Reshaping a nanobody against an Acidocella DUF2147 protein

The nanobody covered a patch of strands and loops on a DUF2147 domain-containing protein from Acidocella sp., where charged residues bordered prolines and other hydrophobic side chains. All structures and binding effects described here came from computation rather than measurement.

Target: MRRNGYLALLFGALLFAPLTPAHATPSTVAASGQMMDEPPIGRWMTPDRDAVIQIAPCGTELCGQIVGMVLQPTDPVPRDWTGASLCGLTIIHAAAEREGDGRVLWRGSIINPHDGAAYHAQLTVGADHRLHLRGYVALPVFGLTQRWTAYNGPDATMDCRLSPTPRPMMTSASS

Starting nanobody: EVQLVESGGGVVQPGGSLRLSCVASRIILSINFMAWYRQTPGNQRDWLATIFPGDLTTYADSVKGRFTVSRDNAKNTVYLQMNSLRPEDTALYYCRDYNYNYWGQGTLVTVSS

This is the structural model for those sequences.
């Protein structure tokens, strides 16, 4: 028996149709075949295709570190709000949190490296095999979701430089 | 050098059970993120289950409720208990260490009558 429904009826006196709120269990979402509980570990290219972030275990949590930046040959390596190099900067910290329906979400923070502003972040891997990063300030419902793509290209240089044009290799040669 | 060695694969009938083992060397298993994957010919490896430090576990929807990942830190071994096996579970099964990104060589599971 659902005691919450009883309480709502007493005070609501509203048109709570007791006509069976769908008995849909949240399990239908979990049974959708999504890869949402796979941990978001890997190298990820940002949506603007300007940076590669490596997400990996750091203790019992996950950390995201800048490991690549798409720079023109003459561009200096960008620096953060303190004047330190962006190369190797940790901008993501996330811990596993178990939801009421048994799912695990990765929640923590992301830092804008240019001004040091911190945002709450939620990380999942979707059925599209992309990292879904939802960043927000106050409430998740008002946040923005970015989709980062898996990065399988060459490693950056020691100072995190990547070529500005990650085109197919065939087009960079004579074709 | 880290090594991961899977074992326990074999032939089983539909509805049957198998327990796979992954013996790790040269890592401290209790603090690592460990996972099971499987692969059919011509396809990419599919993620199945992850066990985190503190023994928190996650599962792919296709195996949730049928497969259980666990570990025995004293034996430095990760297990995959597979129940209610189906013909579509036929695959090569791999153990993975996320901390160092190492893979085992795999153990074959065949589900057929």
């Amino acid at each position: 028996m659902r005691r919450n429904g009883y309480l709502a009826l007493l005070f609501g006196a509203l048109l709570f149709a007791p006509l069976t709120p769908a008995h849909a269990t949240p399990s239908t979402v979990a049974a959708s075949g999504q890869m949402m509980d796979e941990p978001p570990i890997g190298r990820w290219m940002t949506p603007d295709r300007d940076a590669v972030i490596q997400i990996a275990p750091c203790g019992t949590e996950l950390c995201g570190q800048i490991v690549g930046m798409v720079l023109q040959p003459t561009d200096p390596v960008p620096r953060d709000w303190t004047g330190a190099s962006l190369c190797g900067l940790t901008i993501i910290h996330a811990a596993a949190e178990r939801e009421g329906d048994g799912r695990v979400l990765w929640r923590g923070s992301i830092i804008n490296p240019h001004d040091g502003a911190a945002y709450h972040a939620q990380l999942t891997v979707g059925a599209d095999h992309r990292l879904h990063l939802r960043g927000y300030v106050a409430l998740p419902v008002f946040g923005l979701t970015q989709r980062w793509t898996a990065y399988n290209g060459p490693d950056a240089t020691m100072d995190c430089r990547l070529s500005p044009t990650p085109r197919p290799m065939m087009t960079s040669a004579s074709s | 050098e880290v090594q991961l060695v899977e074992s326990g694969g074999g032939v089983v009938q539909p509805g049957g059970s198998l327990r796979l083992s992954c013996v790790a060397s040269r890592i401290i298993l209790s603090i690592n993120f460990m996972a099971w994957y499987r692969q059919t010919p011509g396809n990419q490896r599919d993620w199945l289950a992850t066990i985190f430090p503190g023994d928190l576990t996650t599962y792919a929807d296709s195996v949730k409720g049928r497969f259980t990942v666990s570990r025995d830190n004293a034996k430095n071994t990760v297990y995959l208990q597979m129940n209610s096996l189906r013909p579509e579970d036929t695959a090569l099964y791999y153990c993975r260490d996320y901390n160092y990104n190492y893979w085992g060589q795999g153990t074959l599971v065949t589900v057929s009558s």

Numbering runs sequentially along each chain, without an antibody scheme. Initially, the binder's Phe33 in CDR1 nestled against target Ile41, Pro57, Thr60, Leu62 and Trp106. CDR2 reached target Pro39, Val104 and Trp106, CDR3 covered Pro39, Ile41 and Pro57, and the framework met Asp37 through Pro39. Every swap below was in the binder.

1. For the design combining Phe33 to Leu, Phe52 to Asn, Leu56 to Val and Tyr98 to Phe, predicted binding deteriorated sharply from the start. The original aromatic rings had covered hydrophobic target residues including Pro39, Ile41 and Trp106. No reliable pose emerged, perhaps because smaller replacements left that surface poorly covered.

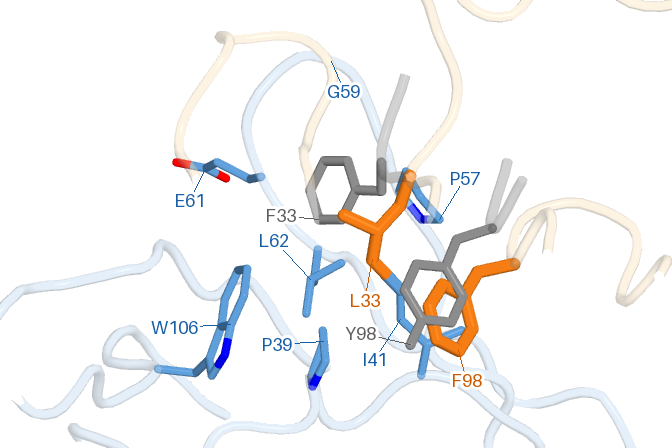
Phe33 to Leu and Tyr98 to Phe near target Pro39, Ile41 and Trp106, with old side chains gray, new ones orange and target residues blue. The close-ups each come from a single predicted structure, whose polar contacts are dashed; a bond that most other predictions lack is treated as absent in the text.

2. With Phe33 to Gly, Phe52 to Tyr, Pro53 to Ala and Asn99 to Gln, the complex was expected to be far less stable. Binder Pro53 had rested on target Thr60, and Asn99 on target Pro57. The new placement was uncertain, though removing the binder's central Phe33 ring plausibly left a cavity.

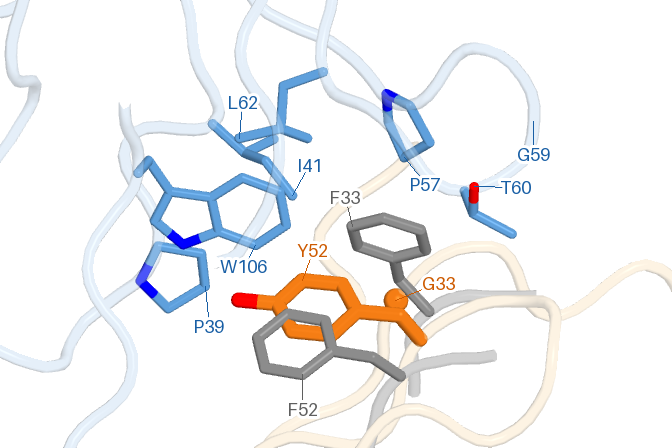
Phe33 to Gly and Phe52 to Tyr near target Pro39, Leu62 and Trp106.

3. As for Leu56 to Arg and Tyr98 to Leu, the nanobody ended up with much worse predicted binding and no settled pose. Arginine put a charge where leucine had met target Val104, while the other swap removed a ring from target Pro39, Ile41 and Pro57. Either could have hurt.

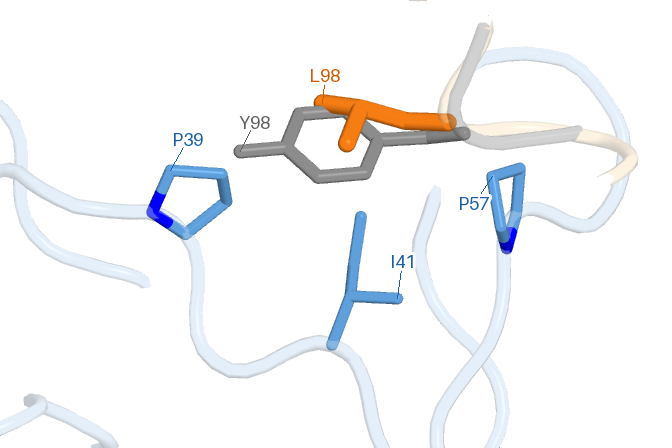
Tyr98 to Leu, overlaid on the earlier pose, with target Pro39, Ile41 and Pro57.

4. For the Thr57 to Glu design, predicted binding stayed about the same. Threonine had grazed target Arg98, and glutamate made a backbone hydrogen bond to it, an interaction that needs no acidic side chain. The starting nanobody remained the current lead.

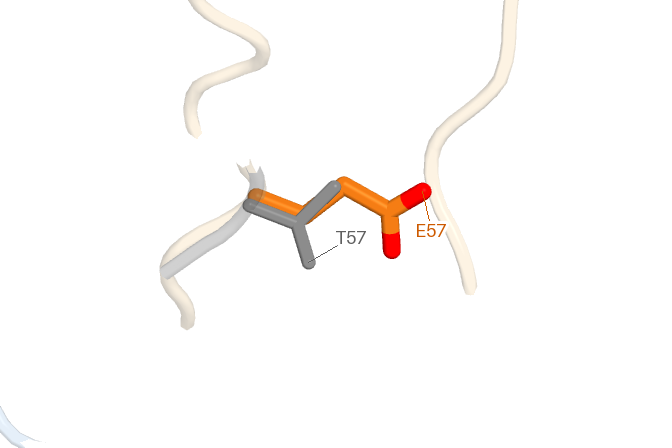
Thr57 to Glu, with no target residue close enough to draw.

5. Once the binder acquired Phe33 to Tyr and Thr58 to Ile, the modelled complex was much less stable, with no dependable geometry. Binder Thr58 had touched target Val104 and hydrogen-bonded to the backbone of target Asp37. Isoleucine lacks threonine's hydroxyl, while tyrosine added one in largely hydrophobic surroundings, so both were possible mismatches.

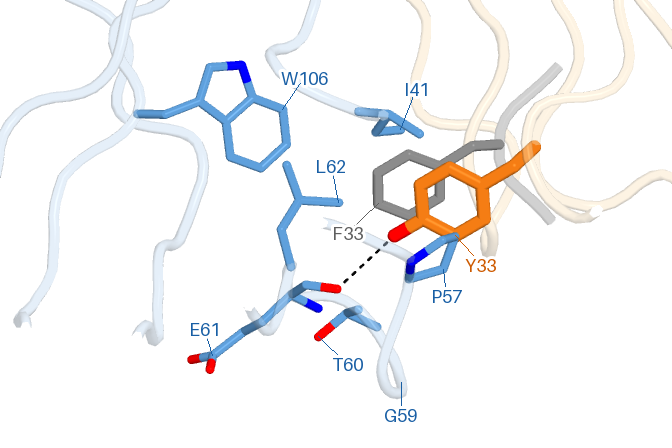
Phe33 to Tyr among target Ile41, Pro57, Leu62 and Trp106.

6. As for Thr58 to Tyr and Asn99 to Pro, computed binding was far worse, and the binder could not be placed reliably. Tyrosine may have crowded threonine's spot beside target Asp37 and Val104, and proline may have distorted CDR3 where it had met target Pro57.

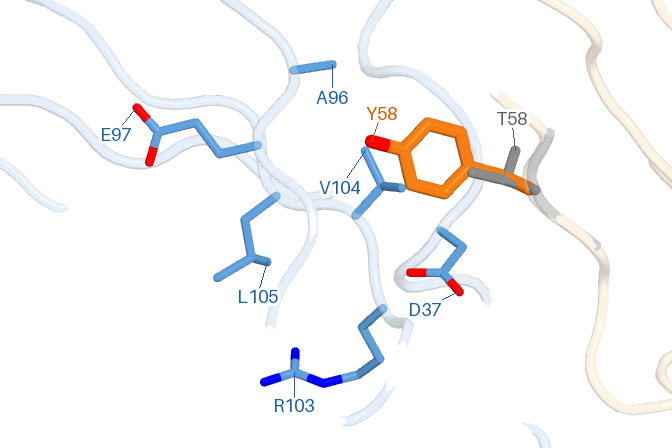
Thr58 to Tyr, overlaid on the earlier pose, near target Asp37, Arg103 and Val104.

7. For the design with Phe33 to Tyr, Phe52 to Trp, Leu56 to Ile and Thr58 to Asp, predicted binding fell steeply. Its contacts were unresolved. Larger rings might have fitted poorly against target Trp106, and the new aspartate might have repelled target Asp37.

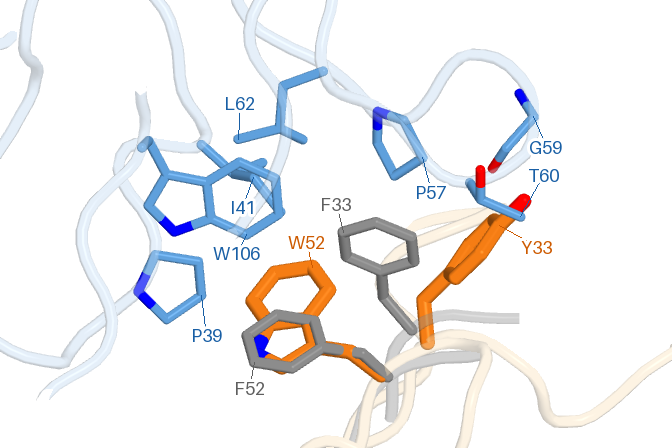
Phe33 to Tyr and Phe52 to Trp, overlaid on the earlier pose, near target Pro39, Leu62 and Trp106.

8. Given Leu56 to Glu and Asn99 to Leu, the complex was expected to be far less stable. The old residues had lain against target Val104 and Pro57, respectively. No trustworthy pose remained, but a charge beside hydrophobic valine could have been costly.

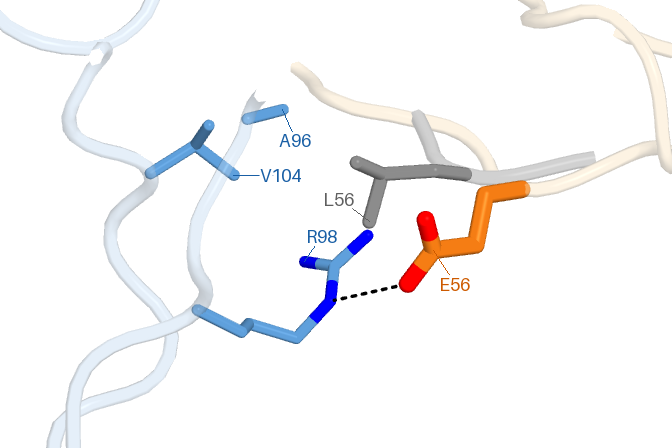
Leu56 to Glu beside target Ala96, Arg98 and Val104.

9. As for Ser30 to Gly, the nanobody was predicted to bind better and became the current lead. Neither residue touched the target consistently. Elsewhere, binder Thr57 gained a backbone hydrogen bond to target Arg98, and binder Leu56 slipped off target Val104. Glycine's backbone freedom may have helped CDR1 settle, though the contacts gave no direct explanation.

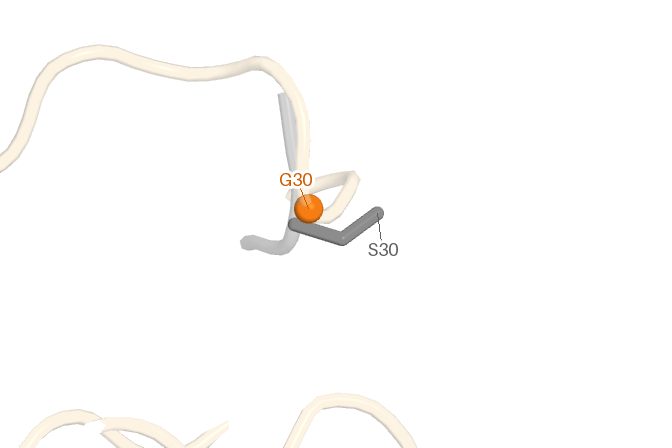
Ser30 to Gly, with no target residue within drawing range.

10. For the design adding Leu56 to Gly, Thr57 to Asp, Thr58 to Glu and Tyr59 to Met, predicted binding deteriorated. Binder Asp57 kept the backbone bond to target Arg98, but positions 56 and 59 lost their light contacts. Binder Glu58 and Asp61 both sat near target Asp37, suggesting repulsion. Binder Phe33 also left target Leu62, and Phe52 traded target Pro39 for Val104.

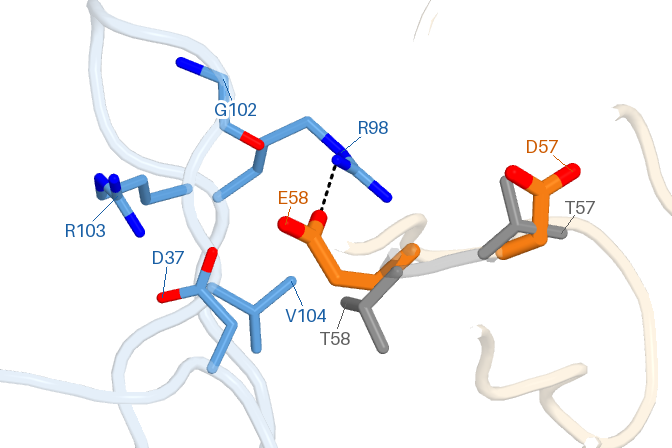
Thr58 to Glu and Thr57 to Asp near target Asp37, Arg98 and Val104.

11. With Thr58 to Leu alone, the modelled complex became much less stable and lacked a clear pose. Threonine had fitted against target Asp37 and Val104. This isolated swap suggested that its compact shape, its hydroxyl or both mattered at this boundary between polar and hydrophobic surface.

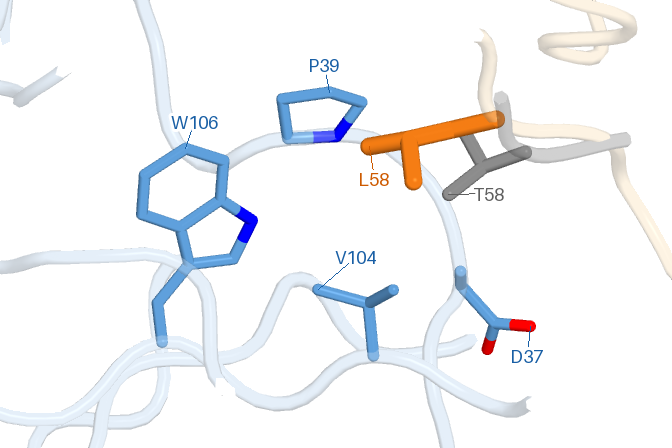
Thr58 to Leu near target Asp37, Pro39, Val104 and Trp106.

12. As for Leu29 to Val and Asn101 to Asp, computed binding improved, and both joined Gly30 in the current lead. Neither position held a lasting target contact before or after, so the contacts left the gain unexplained. An effect on CDR1 or CDR3 shape was possible.

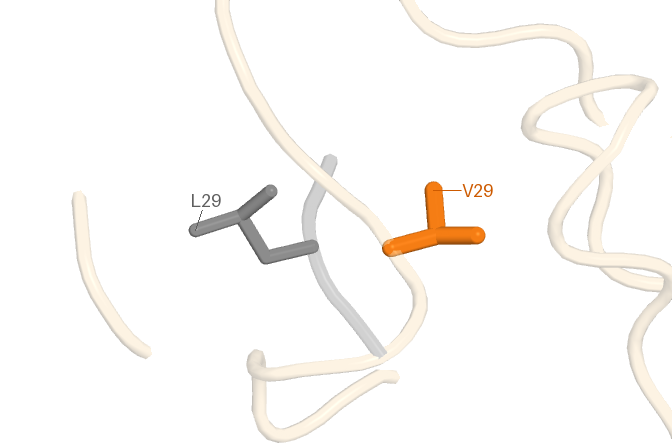
Leu29 to Val, with the old binder overlaid on the new pose and no target residue nearby.

13. For the design carrying Phe33 to Arg, Phe52 to Tyr, Tyr59 to Met and Asn99 to Asp, predicted binding dropped heavily, leaving no credible arrangement. Binder Phe33 and Asn99 had both leaned on target Pro57, with the ring also meeting target Leu62 and Trp106. Charged replacements probably suited that nonpolar surface badly.

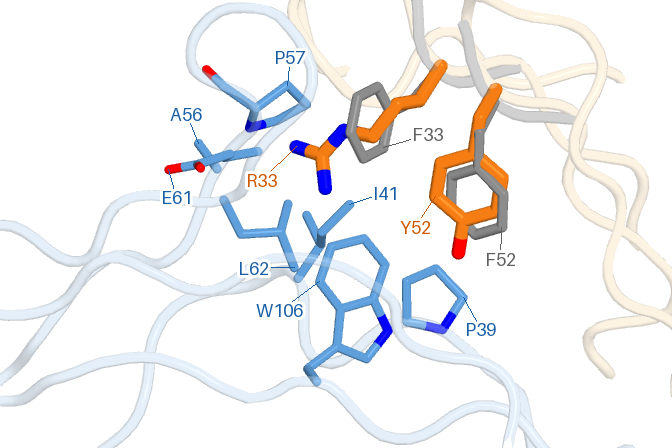
Phe33 to Arg and Phe52 to Tyr, overlaid on the earlier pose, near target Pro57, Leu62 and Trp106.

14. When the binder acquired Phe52 to Leu, Gly54 to Thr, Asp55 to Gly and Thr57 to Glu, the complex was predicted to be more stable. Leu52 kept target Trp106 but released Pro39, Thr54 gained packing against target Thr60, Gly55 stayed out of steady contact, and Glu57 retained the backbone bond to target Arg98. Binder Phe33 also reached target Glu61, while Tyr98 left target Pro39. Threonine may have filled space that glycine left empty, but its contribution was not isolated. All four swaps entered the current lead.

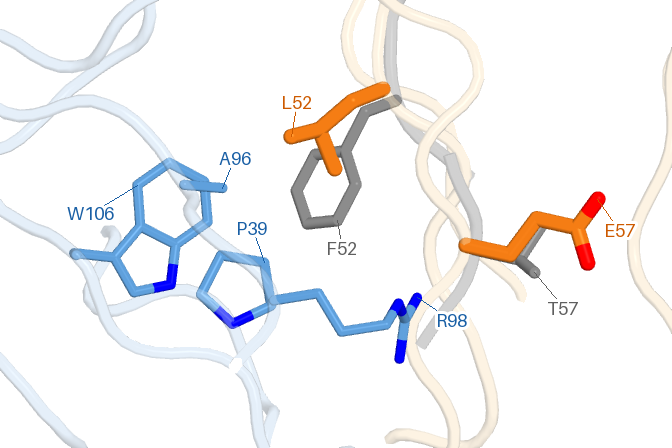
Phe52 to Leu and Thr57 to Glu with target Pro39, Ala96, Arg98 and Trp106.

15. As for Phe33 to Tyr, Thr54 to Asn, Glu57 to Leu and Tyr100 to Thr, predicted binding ended up far worse. Tyr33 exchanged target Thr60, Glu61 and Trp106 for Pro39 and Ile41, while Asn54 left target Thr60 and merely brushed Ala96. Leu57 kept the backbone bond, and position 100 still had no steady contact. The salt bridge from binder Lys64 to target Asp37 disappeared, along with some packing by binder Trp47 and Tyr98. New framework contacts with target Glu38 and His129 suggested that the nanobody had shifted, and apparently did not compensate.

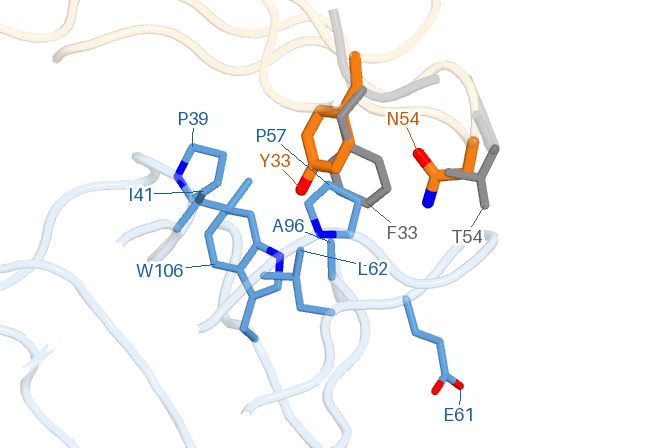
Phe33 to Tyr and Thr54 to Asn near target Pro39, Ile41, Ala96 and Trp106.

Design 14 was best overall, with far better predicted binding than the start and a confidently modelled interface. It carried Leu29 to Val, Ser30 to Gly, Phe52 to Leu, Gly54 to Thr, Asp55 to Gly, Thr57 to Glu and Asn101 to Asp.

Final nanobody: EVQLVESGGGVVQPGGSLRLSCVASRIIVGINFMAWYRQTPGNQRDWLATILPTGLETYADSVKGRFTVSRDNAKNTVYLQMNSLRPEDTALYYCRDYNYDYWGQGTLVTVSS

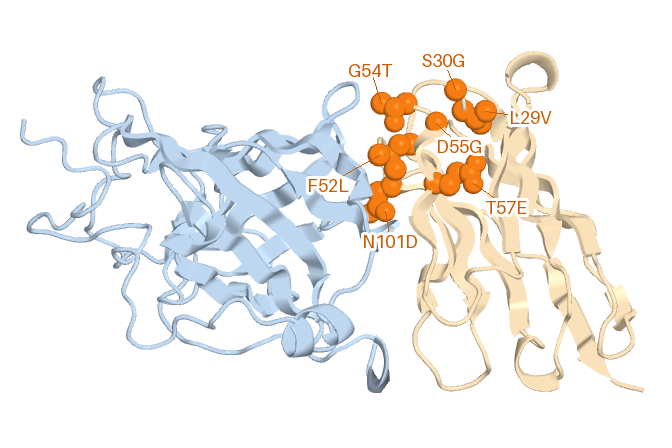
The final complex, with the target pale blue, the binder pale orange and side chains differing from the start as orange spheres.

The predictions favored a hydrophobic center, with binder Phe33 on target Pro57, Leu62 and Trp106, Tyr98 on target Ile41 and Pro57, and Trp47 across target Asp37 through Pro39. In the best design's CDR2, leucines at 52 and 56 sufficed for target Trp106 and Val104, while compact Pro53 and Thr54 covered target Thr60. At the polar rim, binder Thr58 hydrogen-bonded to target Asp37, position 57 offered its backbone to target Arg98, and binder Lys64 and Asp61 formed salt bridges with target Asp37 and Arg103, respectively. Gly30 and the Val29 and Asp101 pair were favored without steady target contacts.

The clearest swap to avoid was Thr58 to Leu. Every design that replaced binder Phe33, Leu56, Thr58, Tyr98 or Asn99 had weaker predicted binding, although nearly all combined several swaps. With that caveat, the predictions favored keeping those residues, keeping charge off the hydrophobic center, and adding no acid beside target Asp37.